# Mutating a nanobody against a Proteus DUF6694 family lipoprotein

The target was a DUF6694 family lipoprotein from Proteus.

Target sequence: MKKFLTVAVLSLFLIGCGEAKFKASSTDEIKQSMQLMKEELPAEQFAQLQKAVLKAMFEVGSTKGSDQEKQQLFKDKLDGKTAKEIIEMAEKK

Starting nanobody, numbered sequentially along the chain: QVQLQESGGGLVQAGGSLRLSCAASAAISSFIGVGWYRQAPGKERAAAAAAFGDGTTIAADSVKGRFTISRDNAKNTVYLQMNSLKPEDTAVYYCAAIDLFGDDFPYWGQGTQVTVSS

All structures and outcomes below are a structural model's predictions, plausible but unverified by experiment.

## 1. A50F, D54Y and I58H

Together, the CDR2 mutations A50F, D54Y and I58H scored far below the starting design, which served as the first baseline. Binder A50 and I58 had rested against target F58, while binder D54 formed a salt bridge with target K51. The mutant could not be placed reliably. Crowding around F58 and loss of the charge pair were both plausible causes.

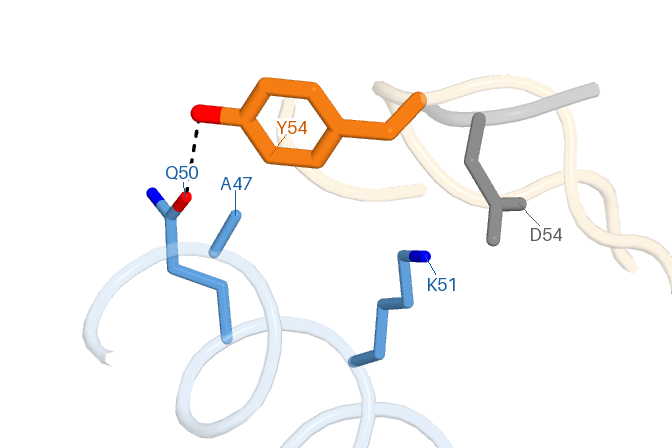
D54Y near target A47, Q50 and K51, with the old side chain in gray, the new one in orange and target residues in blue. Dashes in these pictures mark polar contacts in a single prediction; the discussion ignores those that don't recur across predictions.

## 2. D104Y

D104Y, in CDR3, was predicted to be harmful. The aspartate had only grazed target K31, and the tyrosine did no more, while neighbouring binder F105 lost its contact with that lysine. The ring found no new surface to cover, and removing a negative charge near K31 may have added to the cost.

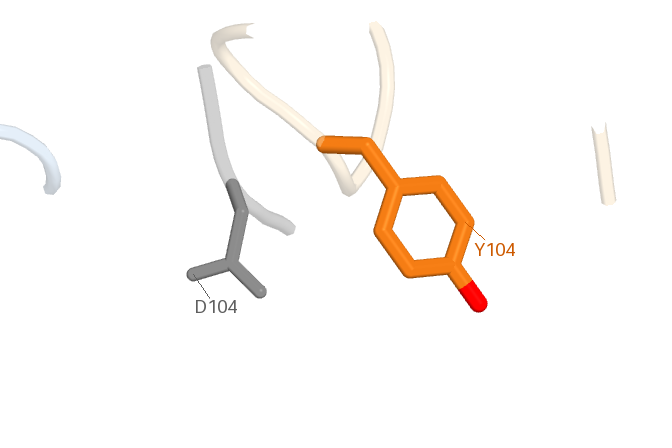
D104Y, with no target residue near enough to be drawn.

## 3. G33D, D54Y and F105W

With G33D, D54Y and F105W, the modelled interaction became much weaker. The nanobody shifted on the target. In CDR1, D33 pressed against target L54, a poor partner for a carboxylate. Y54 gave up the K51 salt bridge and lay against target A47, and W105 kept target T27, I30 and M57 but lost K31. Binder I32 also left target Q50 and L54, and binder T56 lost its hydrogen bond to K51. The damage was too widespread to assign to one mutation.

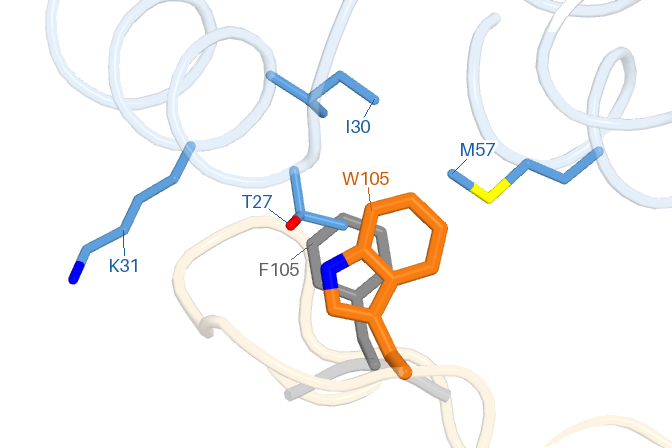
F105W beside target T27, I30, K31 and M57.

## 4. A59G, L100M and D103E

The mutant carrying A59G, L100M and D103E fell far below the baseline. Binder A59 had been at the fringe of target F58, L100 had sat against target M34, V53 and M57, and the backbone of D103 had hydrogen-bonded to target K31. The substitutions were chemically modest, yet no dependable complex emerged, and the contacts did not reveal why.

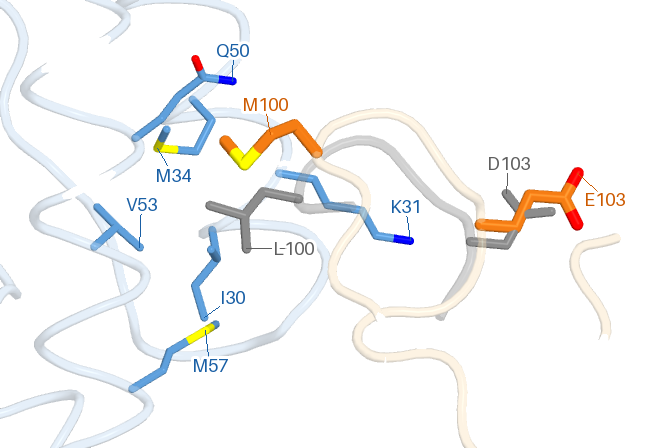
L100M and D103E with target I30, K31, M34, Q50, V53 and M57.

## 5. L100F, D104L and F105W

Combining L100F, D104L and F105W in CDR3 was predicted to be very harmful. Binder L100 and F105 had shared the hydrophobic surface around target M57, with D104 just brushing K31. The model found no convincing placement for the mutant. Two enlarged side chains and a lost charge may have been too much for one loop, but their effects could not be separated.

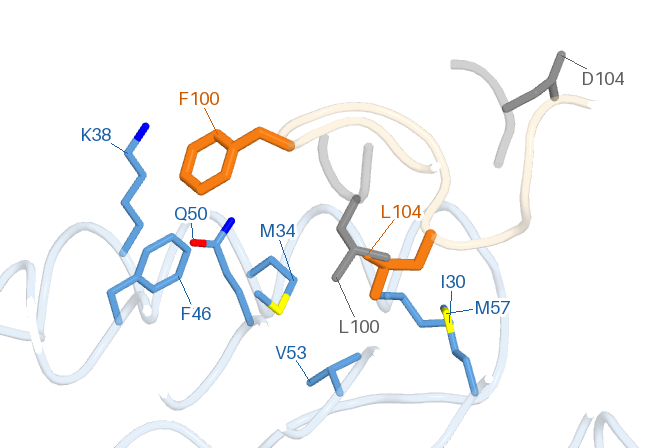
L100F and D104L, with the mutant overlaid on the baseline pose, near target I30, M34, K38, F46, Q50, V53 and M57.

## 6. D54E

D54E alone made the modelled interaction much weaker. The aspartate had lain against target K51 and formed a salt bridge with it, whereas the glutamate mutant had no trustworthy binding pose. Since the charge was unchanged, the short reach or backbone preferences of aspartate probably mattered at this point in CDR2.

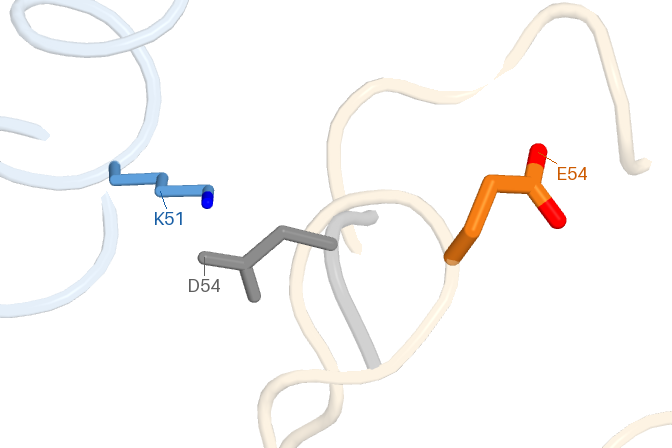
D54E next to target K51.

## 7. L100F

On its own, L100F scored above the baseline and replaced it. The phenylalanine kept the leucine's contacts with target M34, V53 and M57 and extended to I30, Q50 and L54. The broad, nonpolar ring seemed to fill this hollow between helices more completely, enough to outweigh the loss of the backbone hydrogen bond from binder D103 to target K31. The poor result of mutant 5 therefore seemed to depend on its other mutations.

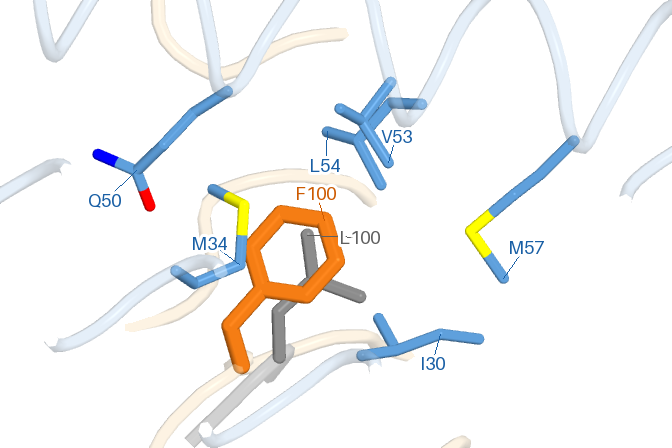
L100F among target I30, M34, Q50, V53, L54 and M57.

## 8. F101Y

F101Y was predicted to be very harmful relative to the new baseline. In CDR3, F101 had lain against target M34, Q35, K38 and F46, but the tyrosine retained only K38 and F46. Binder F100 also lost target I30 and L54. Accommodating the hydroxyl apparently displaced the ring and disturbed its neighbour.

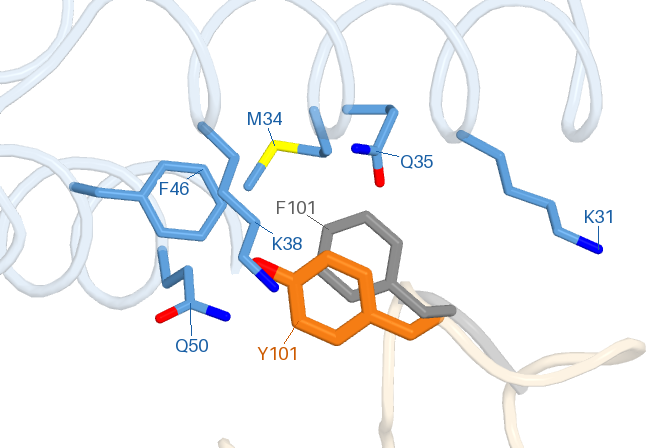
F101Y with target K31, M34, Q35, K38, F46 and Q50.

## 9. A50V, A59W and F100M

The modelled interaction weakened sharply with A50V, A59W and F100M. Binder A50 had touched target F58, A59 had been at its edge, and F100 had filled the hydrophobic hollow. The mutant's position on the target was uncertain. Added bulk near F58 or the missing ring could each have contributed.

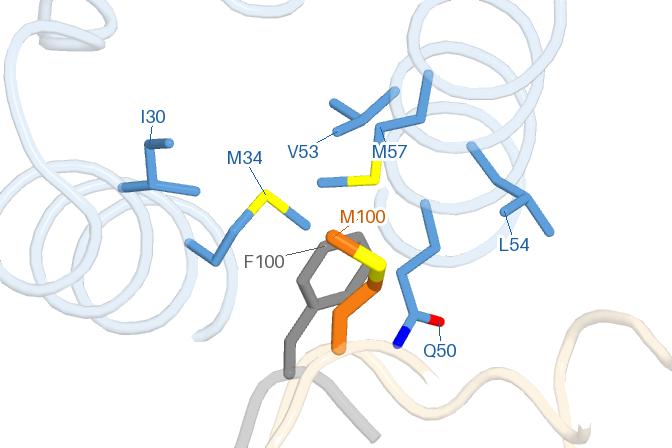
F100M amid target I30, M34, Q50, V53, L54 and M57.

## 10. F101G

F101G scored far below the baseline. Glycine made no lasting contact where the ring had covered target M34, Q35, K38 and F46, and it probably loosened the loop too. Taken with F101Y, this suggested that the site needed a substantial side chain without a polar tip.

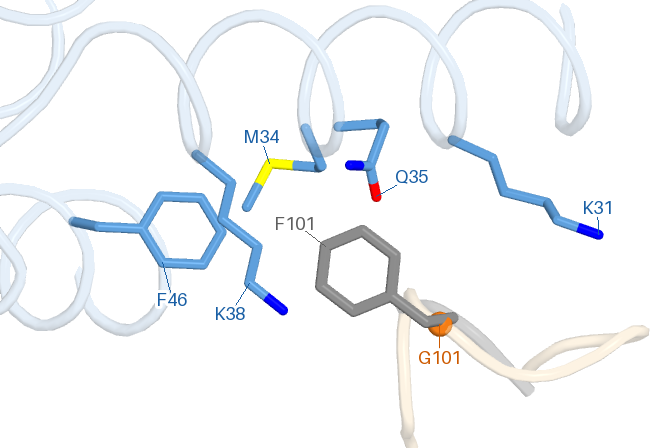
F101G near target K31, M34, Q35, K38 and F46.

## 11. I32S, A59M and F100D

As a set, I32S, A59M and F100D were predicted to be harmful. In CDR1, serine only skimmed target Q50 and L54, where isoleucine had nestled, and M59 remained peripheral to target F58. D100 abandoned the hollow, keeping just a glancing contact with Q50. Binder F101 left target Q35, K38 and F46 for Q50, V53 and L54, apparently standing in for the missing ring at the expense of its own site.

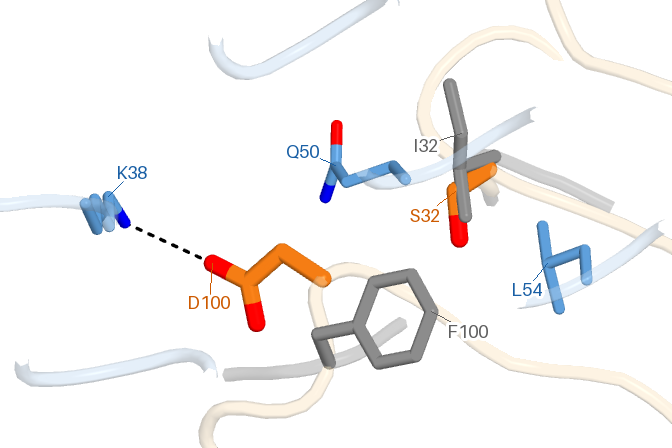
F100D and I32S, with the baseline binder overlaid on the new pose, near target K38, Q50 and L54.

## 12. I58E

I58E was predicted to be harmless, scoring about level with the baseline, and was not carried forward. The glutamate preserved the isoleucine's contact with target F58 and added a salt bridge to target K55. An exposed charge pair often gains little once the cost of shedding water is paid, which may explain the tie.

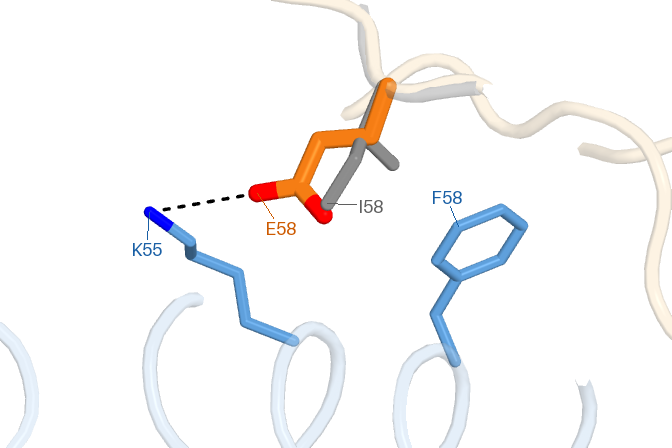
I58E beside target K55 and F58.

## 13. F100Y

F100Y left the modelled interaction far weaker. The phenylalanine had been surrounded by target I30, M34, Q50, V53, L54 and M57, but the tyrosine mutant could not be docked with any certainty. This largely nonpolar hollow probably offered neither room nor a good hydrogen-bond partner for the hydroxyl.

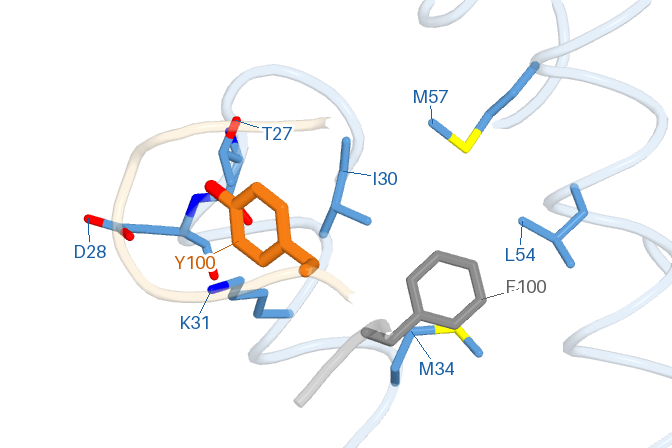
F100Y, with the mutant overlaid on the baseline pose, near target T27, D28, I30, K31, M34, L54 and M57.

## 14. I32V, T56D and F105I

With I32V, T56D and F105I, the modelled interaction grew stronger, and this mutant became the baseline. V32 preserved the contacts with target Q50 and L54. D56 replaced the threonine's hydrogen bond to target K51 with a salt bridge, so that binder D54 and D56 both engaged that lysine. I105 kept target T27 but gave up I30, K31 and M57. The added charge pair was an appealing explanation, though none of these mutations was tested alone.

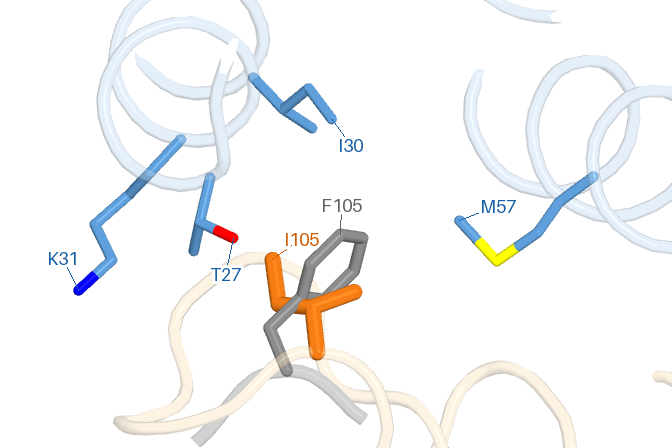
F105I with target T27, I30, K31 and M57.

## 15. F100I

F100I scored below this baseline. Isoleucine reached only target M34 and L54, losing I30, Q50, V53 and M57. New contacts from binder I58 to target K55 and from binder I105 to target K31 did not compensate. Hydrophobicity alone seemed insufficient, as the shorter, branched side chain could not span the hollow.

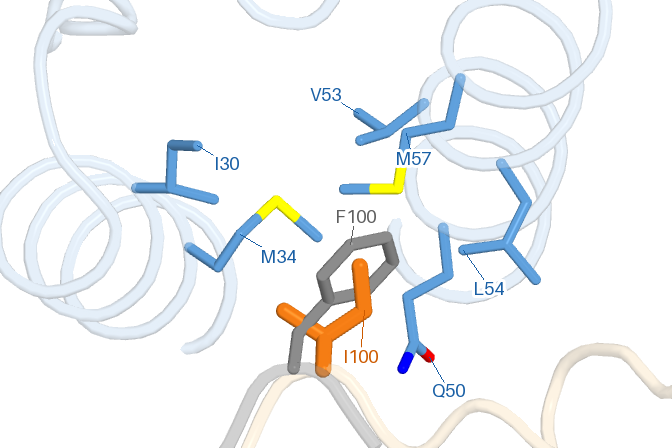
F100I among target I30, M34, Q50, V53, L54 and M57.

## 16. F100E

F100E was predicted to be harmful. The glutamate turned away from the hollow and formed a salt bridge with target K38. Binder F101 moved onto target Q50, V53 and M57, surrendering Q35, K38 and F46. The charge pair was apparently a poor exchange for having both rings seated.

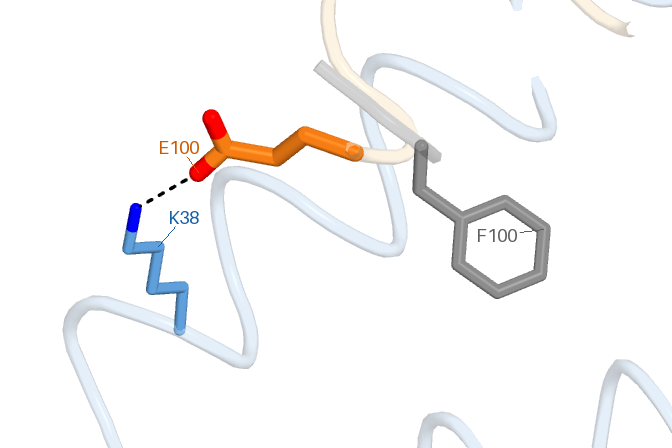
F100E and target K38, with the baseline binder overlaid on the new pose.

## 17. F100G

The modelled interaction also weakened with F100G. Glycine had no persistent contact with the target, and binder F101 again left target Q35, K38 and F46, this time for Q50, V53 and L54. The recurring move suggested that the hollow drew in the nearest available ring. Such a partial rescue could explain why losing the side chain at 100 cost less than losing it at 101.

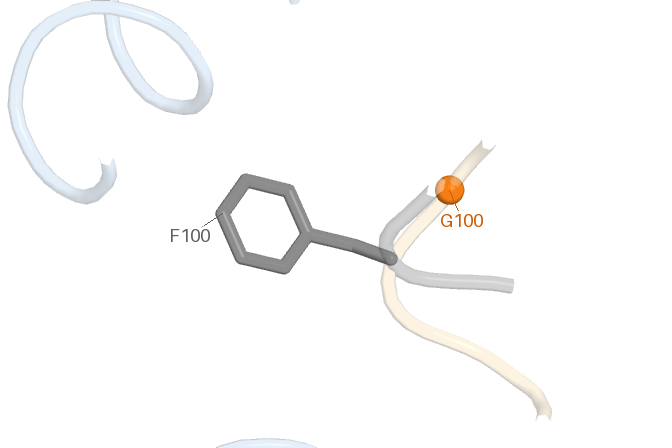
F100G, with the baseline binder overlaid on the new pose and no target residue near enough to be drawn.

## 18. F52Y

F52Y, in CDR2, left the modelled interaction essentially unchanged and was not retained. Tyrosine lay against target K51, L54 and K55 just as phenylalanine had, and binder I98 picked up a contact with target M57. Here, between lysines, the hydroxyl could presumably stay in solvent.

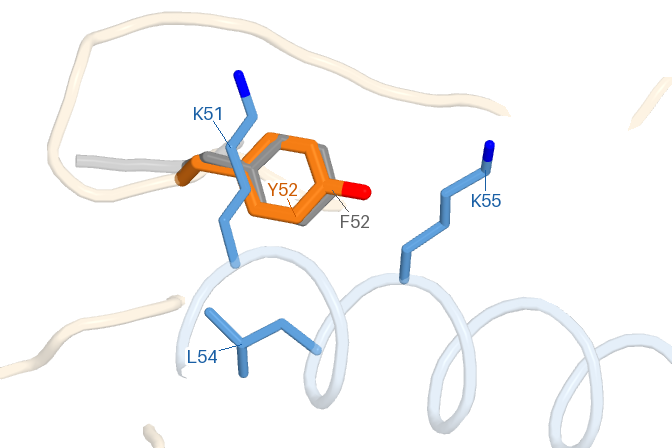
F52Y against target K51, L54 and K55.

## The final design

The best design was mutant 14, carrying I32V, T56D, L100F and F105I. It scored far above the starting nanobody, and its interface was predicted with confidence.

Final sequence: QVQLQESGGGLVQAGGSLRLSCAASAAISSFVGVGWYRQAPGKERAAAAAAFGDGDTIAADSVKGRFTISRDNAKNTVYLQMNSLKPEDTAVYYCAAIDFFGDDIPYWGQGTQVTVSS

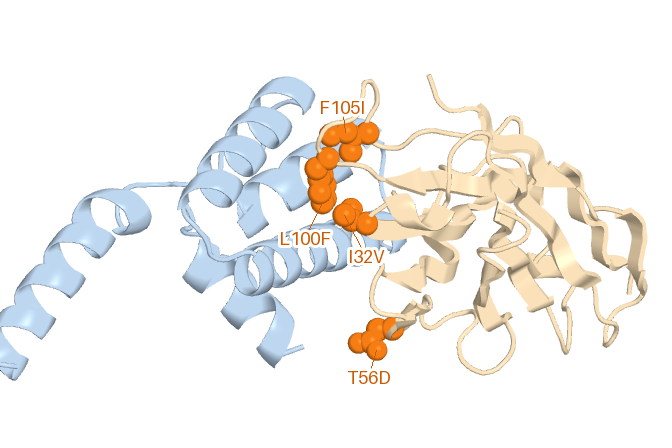
The final complex, with the target in pale blue, the binder in pale orange and the side chains that differ from the start as orange spheres.

## What this target wants from a binder

The predictions favored a pair of phenylalanines in CDR3. Binder F100 filled the hollow lined by target I30, M34, Q50, V53, L54 and M57, and F101 covered target M34, Q35, K38 and F46. Tyrosine at either position was strongly disfavored, as was glycine at 101. Aliphatic, acidic and glycine alternatives at 100 all fell short.

In CDR2, the model favored aspartate at 54 facing target K51, and even glutamate was a poor substitute. A second aspartate at 56 belonged to the best design, along with valine at 32 and isoleucine at 105, though their separate contributions remained unknown. Position 52 accepted either phenylalanine or tyrosine, and 58 either isoleucine or glutamate. Tyrosine at 104 was disfavored. Enlarging A50 or introducing W105 occurred only in low-scoring combinations, which was grounds for caution rather than proof.

The framework also took part, although it was never varied. Binder A47 lay against target F58, G61 and S62, with a backbone hydrogen bond to G61. Binder R45 made a backbone hydrogen bond with target K70, and binder E44 touched target G65 and S66 despite the like charge of nearby D67.

Overall, the predictions favored keeping both nonpolar rings seated and short acidic side chains at target K51, and they gave no reason to trade hydrophobic contact for a new salt bridge.